Scientist: The target is an archaeal orotate phosphoribosyltransferase: MGELEEDLLRVGAIKFGDFVLTSGKRSTYYVDIKEAATEPAVLNKIASEFSRMIRTRKIAGMELGAVPLTVATALHMSIPYIIVRKERSHGTMSLLVGKLERGEEIDVIEDVVTTGNSVLKAVQVLRENGAVVKRAFCVVDREEGGSDLLRQNGIDLNPIIRISQVRGFKK

The starting design is a 70-residue minibinder: MSLKEHLKILRANVKSAQIALARLEDAVEGHEGPDGAATDAEVMEELDDLEDGLDFVATELRKMRRKLAQ

Predicted starting complex, target first:
């Protein structure tokens, strides 16, 4: 299927196991894009996939997991980028690194989407600073409600990979 | 924005917060289980996620109140 999916399985960024909690049921998979993105071949493929989907002339990603992905994608596309800081770590006067002009359309990048709250937080900061945000992209959608949350908040989530479609996935 | 539109967003925010709570419960179970399947940092991430979700719920409630107070 996808070359990126196979690479992520090979390097252990996506793993499936057989353990069952004492409660009798649980997810048996692990997803960690942060470590995988330190490998140049993997990072380059992620950037290539995002470059085919992104439609804006400036993109944003939230610290920390999205930073390498955002930078690599922006370099692939020869466009500027913005990094959104987490408000919780600093009472900073600016939550954005990079230039944002009012009315600019910005696509948002993330590594993994679960509930969607992290993406929505990044979008909230960007919109408060005047950006138009219609789309978010992620490497893996864990299919844990994030897509629905984002849609209700005016954001289309566009994953490269949905966890349920990865070879080896067991519900 | 109409009240109906606010309500749709509110419903999504509440659902997301419920999912975030379930994830926190799983992280706590893993942290305190025999395998040590979740670290302190992983539990903290789920706490932060739930807090963000609850903040979005509260924000939407305030928006609805403000609209009604016009």
């Amino acid at each position: 299927m996808g070359e990126l999916e196979e690479d992520l399985l090979r390097v252990g960024a996506i793993k499936f196991g057989d353990f069952v909690l004492t409660s009798g049921k649980r997810s048996t998979y692990y997803v960690d894009i942060k470590e995988a993105a330190t490998e140049p071949a993997v990072l380059n493929k992620i950037a290539s996939e995002f470059s085919r989907m992104i439609r804006t002339r400036k993109i944003a990603g939230m610290e920390l997991g999205a930073v390498p992905l955002t930078v690599a994608t922006a370099l692939h596309m020869s466009i500027p980028y913005i990094i959104v800081r987490k408000e919780r770590s600093h009472g900073t006067m600016s939550l954005l690194v990079g230039k944002l002009e009012r009315g600019e359309e910005i696509d948002v990048i993330e590594d993994v989407v679960t509930t969607g709250n992290s993406v929505l937080k990044a979008v909230q900061v960007l919109r408060e600073n005047g950006a138009v945000v219609k789309r978010a992209f992620c490497v893996v959608d864990r299919e844990e409600g994030g897509s629905d949350l984002l849609r209700q908040n005016g954001i289309d989530l566009n994953p490269i990979i949905r966890i349920s479609q990865v070879r080896g996935f067991k519900k | 924005m109409s009240l109906k539109e606010h309500l749709k967003i509110l419903r999504a925010n509440v659902k997301s917060a419920q999912i975030a709570l379930a994830r926190l419960e799983d992280a706590v179970e893993g942290h305190e289980g025999p395998d040590g399947a979740a670290t302190d940092a992983e539990v903290m991430e789920e706490l932060d996620d739930l807090e963000d979700g609850l903040d979005f719920v509260a924000t939407e409630l305030r928006k609805m109140r403000r609209k009604l107070a016009q």

Where do they meet?

Colleague: The binder's two helices lie against a site formed by target helices carrying Asn117, Leu120, Lys121, Gln124 and Leu149, and loops carrying Thr114, Thr115, Arg142 and Glu144. Every structure and binding effect here comes from computation, not experiment. Each trial is compared with the best design so far, the incumbent.

Scientist: The first trial is p.Ala22Lys, in binder helix 1, where alanine has no steady target contact. What's the binding verdict?

Colleague: Indifferent: no real change is predicted. Lysine finds no lasting partner either, which probably explains it. The starting design remains the incumbent.

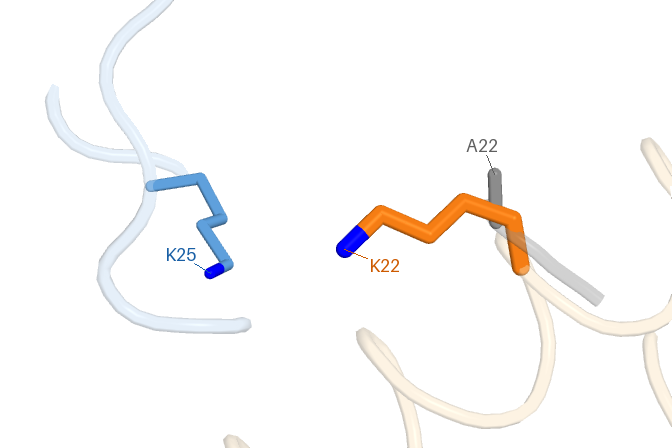
The p.Ala22Lys mutation near target Lys25, with the old side chain gray, the new one orange and target residues blue. Here and below, any dashes link polar atoms that lie close in one sampled model; the discussion ignores those that don't recur across predictions.

Scientist: In helix 2, Asp49 hydrogen-bonds to target Thr115 and, through its backbone, to Asn117. Should I expect p.Asp49Asn to leave binding intact?

Colleague: Expect a change for the worse, so Asp49 stays. The variant has no reliable modelled placement. Asparagine is similar in size but neutral, which suggests the carboxylate matters, perhaps as the stronger hydrogen-bond acceptor.

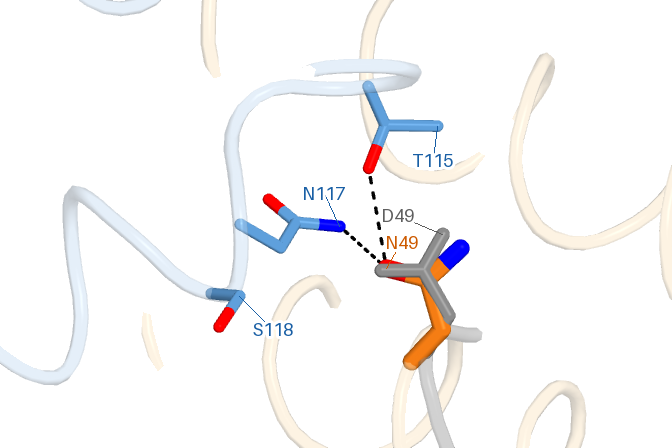
The p.Asp49Asn mutation with target Thr115, Asn117 and Ser118.

Scientist: Next, p.Asn13Trp comes with p.Asp52Leu. Asn13 in helix 1 grazes target Leu149 and Asn153, while Asp52 in helix 2 grazes Asn117 and Lys121. How does the pair alter recognition?

Colleague: Predicted recognition worsens, and both are dropped. Trp13 packs against Leu120 and Leu149, and Leu52 against Asn117, Ser118 and Lys121. New salt bridges form elsewhere, but binder Ala12 leaves Leu149 and Gln152, and Ser16 loses its hydrogen bond to the Thr115 backbone. The added bulk may shift the binder, though neither mutation can be blamed individually.

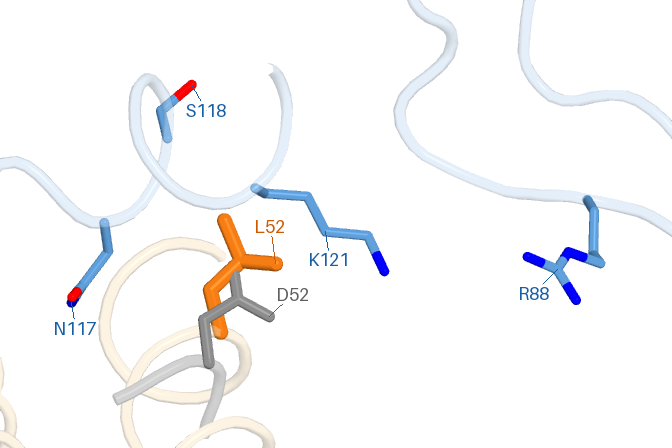
The p.Asp52Leu mutation with target Arg88, Asn117, Ser118 and Lys121.

Scientist: Lys15, in helix 1, makes no lasting contact with the target. Is p.Lys15Met a gain or a loss?

Colleague: A predicted loss, so it isn't kept. The complex can't be modelled with confidence, and the original contacts offer no explanation.

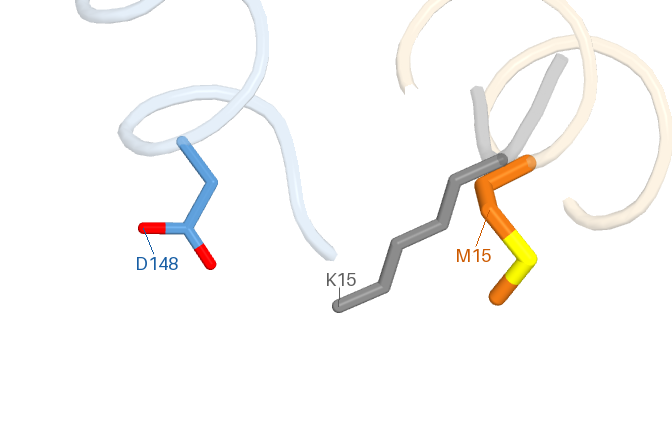
The p.Lys15Met mutation near target Asp148.

Scientist: What's the verdict on p.Lys15Leu, at the same position?

Colleague: Unfavorable: weaker predicted binding, again without a dependable structure. Both replacements trade a charge for a hydrophobic group, so lysine may help through longer-range electrostatics, but that is conjecture. Lys15 stays.

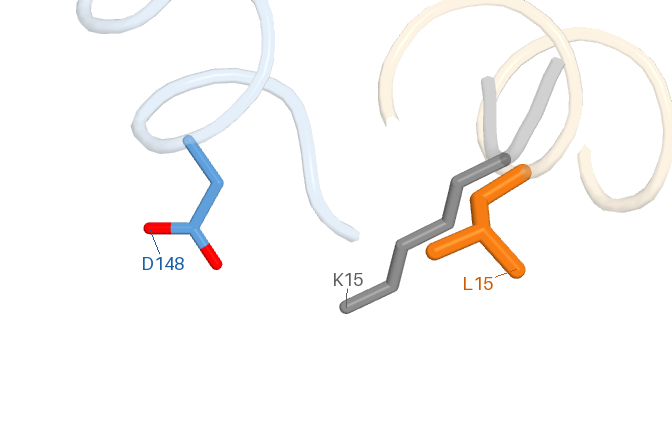
The p.Lys15Leu mutation near target Asp148.

Scientist: Phe56, in helix 2, rests against target Asn117, Leu120, Lys121 and Gln124. Does p.Phe56Tyr leave binding intact or change it?

Colleague: It changes predicted binding greatly, for the worse, and is rejected. No convincing arrangement emerges. Tyrosine adds only a hydroxyl, so there may be no room to lengthen the ring, or no partner for a polar group at its tip.

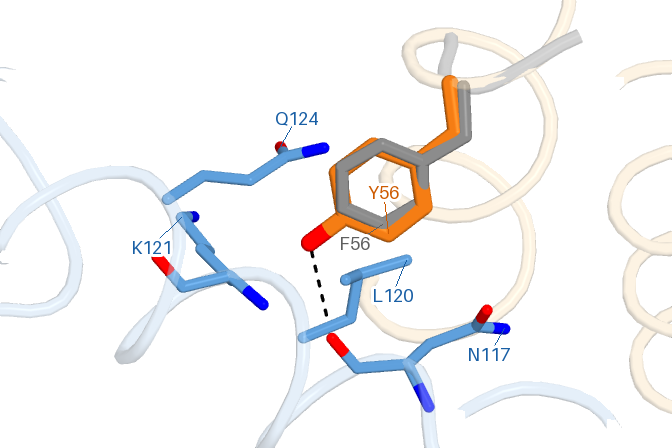
The p.Phe56Tyr mutation with target Asn117, Leu120, Lys121 and Gln124.

Scientist: Ser16, in helix 1, hydrogen-bonds to target Asn117 and the Thr115 backbone, and touches Leu149. How does p.Ser16Leu alter recognition?

Colleague: Recognition is predicted to worsen, and the binder's position becomes uncertain. Leucine's side chain cannot make those hydrogen bonds and probably crowds a spot suited to a small hydroxyl. Ser16 is retained.

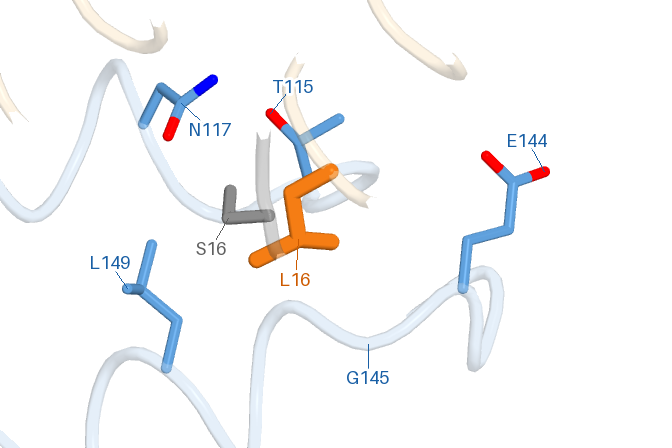
The p.Ser16Leu mutation with target Thr115, Asn117, Glu144, Gly145 and Leu149.

Scientist: Now p.Ser16Leu is combined with p.Asp49His, replacing residues that both hydrogen-bond to target Thr115 and Asn117. Gain or loss?

Colleague: A large predicted loss, with no trustworthy model, and neither is kept. The drop exceeds that for Leu16 alone, suggesting that histidine adds harm. Like asparagine, it lacks the carboxylate at position 49.

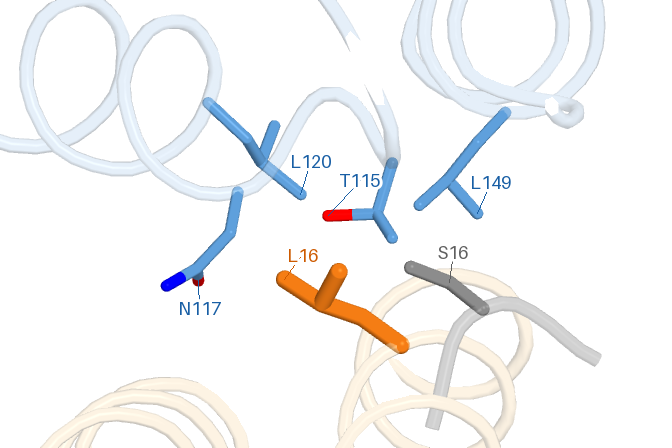
The p.Ser16Leu mutation with target Thr115, Asn117, Leu120 and Leu149.

Scientist: Ile19, in helix 1, leans on target Thr115. What's the verdict on p.Ile19Lys?

Colleague: Unfavorable: binding is predicted to weaken, so Ile19 stays. Lysine packs against Glu144 and hydrogen-bonds to its backbone, but the Thr115 contact goes, as does binder Ala12's contact with Leu149. A hydrogen bond from a flexible side chain apparently doesn't repay the lost nonpolar packing.

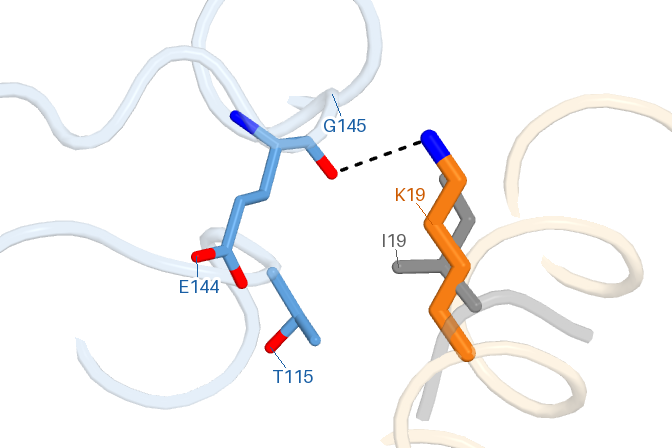
The p.Ile19Lys mutation with target Thr115, Glu144 and Gly145.

Scientist: Back to Asp52, which only brushes target Asn117 and Lys121. Should I expect p.Asp52Phe to change binding?

Colleague: Expect it to stay about the same, so the incumbent stands. The ring packs against Met62, Lys86, Asn117, Ser118 and Lys121, and binder Glu45 and Asp48 gain salt bridges to Lys34 and Lys86. However, Ala12 loses Leu149 and Gln152, and Ser16 loses the Thr115 backbone. Gains on helix 2 may simply offset losses on helix 1.

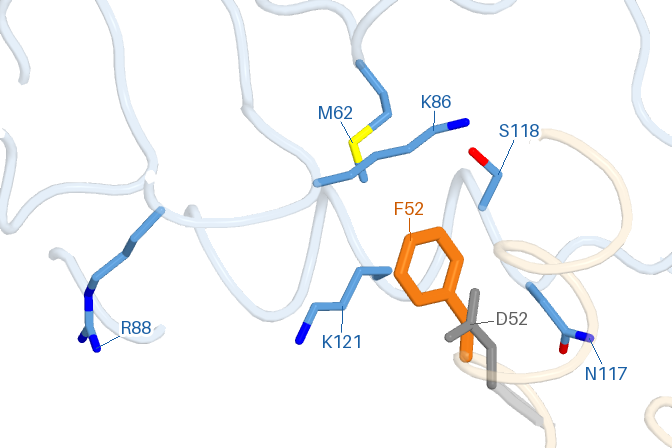
The p.Asp52Phe mutation with target Met62, Lys86, Arg88, Asn117, Ser118 and Lys121.

Scientist: Next are p.Ala20Gln and p.Arg23Glu, both in helix 1. Ala20 skims target Thr115 and Asn117. Arg23 packs against Thr114 and forms a salt bridge with Glu144, though it lies near the like-charged Arg142. How does recognition change?

Colleague: It worsens sharply in the prediction, leaving no credible complex, and both are discarded. Glu23 could be repelled by Glu144, and Gln20 could be too big, but this trial can't separate the two.

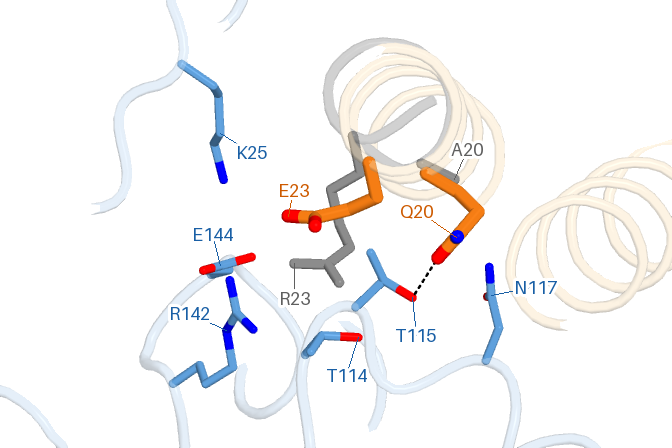
The p.Arg23Glu and p.Ala20Gln mutations with target Lys25, Thr114, Thr115, Asn117, Arg142 and Glu144.

Scientist: And p.Arg23Met alone, replacing that same arginine between Arg142 and Glu144: gain or loss?

Colleague: A large predicted loss, so Arg23 remains. The binder has no well-defined placement. Methionine is long but uncharged, so the Glu144 salt bridge seems to be worth more than any relief from repulsion by Arg142. That fits the Glu23 result too.

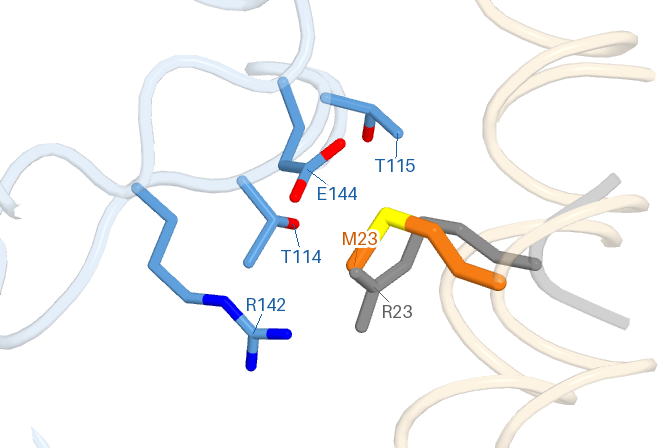
The p.Arg23Met mutation with target Thr114, Thr115, Arg142 and Glu144.

Scientist: What's the verdict on p.Ala20Pro with p.Asp52Leu? Ala20 lightly touches target Thr115 and Asn117, as Asp52 does Asn117 and Lys121.

Colleague: Strongly unfavorable: far weaker predicted binding, and neither is carried forward. The modelled arrangement is unreliable. Proline lacks the backbone NH that a helix needs and could distort helix 1. But Leu52 also appears in the earlier weakened pair, so the cause is unresolved.

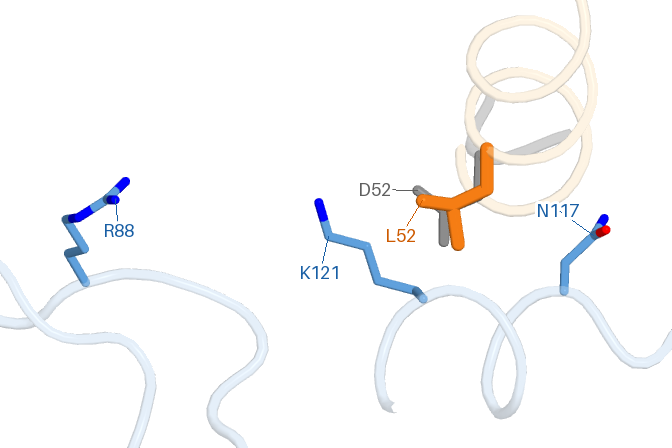
The p.Asp52Leu mutation with target Arg88, Asn117 and Lys121.

Scientist: Returning to Phe56, against target Asn117, Leu120, Lys121 and Gln124, should I expect p.Phe56Met to leave binding intact or change it?

Colleague: Expect a large change for the better, making this the new incumbent. Methionine keeps the packing against Leu120, Lys121 and Gln124 but leaves Asn117, which binder Asp52 now packs against. Binder Glu29 gains hydrogen bonding to the side chain and backbone of Thr22, while Ala12 loses Leu149. A slimmer, flexible side chain probably lets the binder settle better than either aromatic ring does.

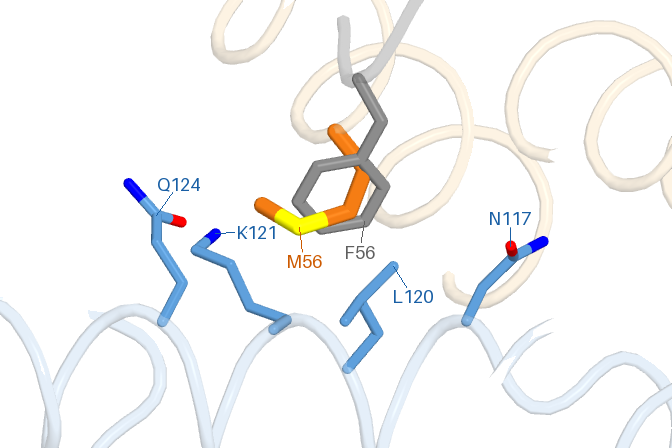
The p.Phe56Met mutation with target Asn117, Leu120, Lys121 and Gln124.

Scientist: On that incumbent come p.Gly30Ala and p.Met56Asn. Gly30, in helix 1, has no stable target contact, and Met56 lies against target Leu120, Lys121 and Gln124. How do they alter recognition?

Colleague: Predicted recognition improves, and both are carried forward. Asn56 hydrogen-bonds to the Asn117 backbone and still packs against Leu120, so a compact polar side chain may suit this spot. Ala30 makes no steady contact, but alanine favors helices more than glycine and could stabilize the binder. Neither mutation can be credited separately.

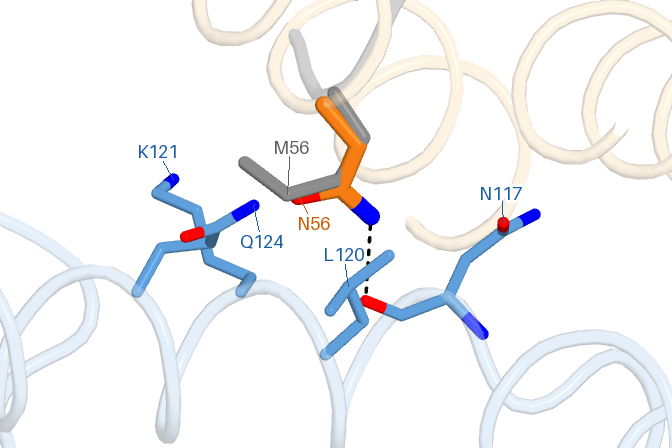
The p.Met56Asn mutation with target Asn117, Leu120, Lys121 and Gln124.

Scientist: Which design is best overall?

Colleague: That one, which differs from the start by p.Gly30Ala and p.Phe56Asn. Its predicted binding is far better, and its interface is modelled with confidence.

Its sequence is: MSLKEHLKILRANVKSAQIALARLEDAVEAHEGPDGAATDAEVMEELDDLEDGLDNVATELRKMRRKLAQ

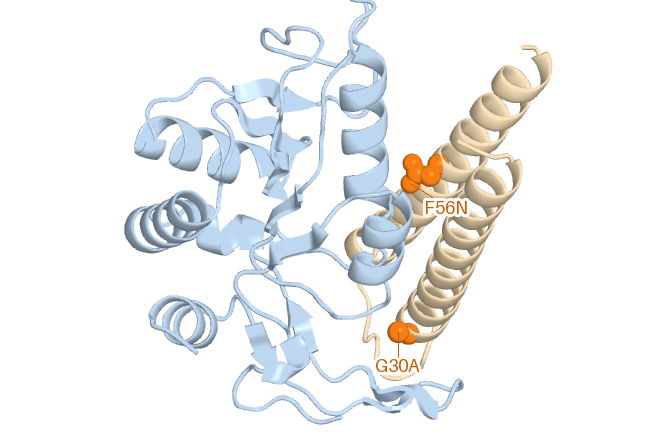
The whole final complex, with the target pale blue, the binder pale orange and the side chains that differ from the start as orange spheres.

Scientist: So what does this target want from a binder?

Colleague: The predictions favor a largely polar interface centered on target Thr115 and Asn117. The binder supplies a small hydroxyl at 16 to hydrogen-bond to both, and a carboxylate at 49 and a nonpolar side chain at 19 for Thr115. Arginine at 23 pairs with Glu144. Position 56 does best with something slimmer than an aromatic ring that still reaches Leu120: methionine, or asparagine, seen only alongside Ala30.

Around that core, the final model pairs binder acids with target lysines: Asp26 with Lys25, Asp52 with Lys86 and Lys121, and Asp55 with Lys121. Binder Asn13, Glu29 and Lys63 hydrogen-bond to Asn153, Thr22 and Gln124, respectively, though no trial isolates the value of these outer contacts.

The predictions argue against tyrosine at 56, leucine at 16, lysine at 19, and removing the charge at 23, 49 or even the non-contacting 15. Proline within helix 1 is suspect, and extra hydrophobic bulk at 52 brings no predicted gain, despite its added packing.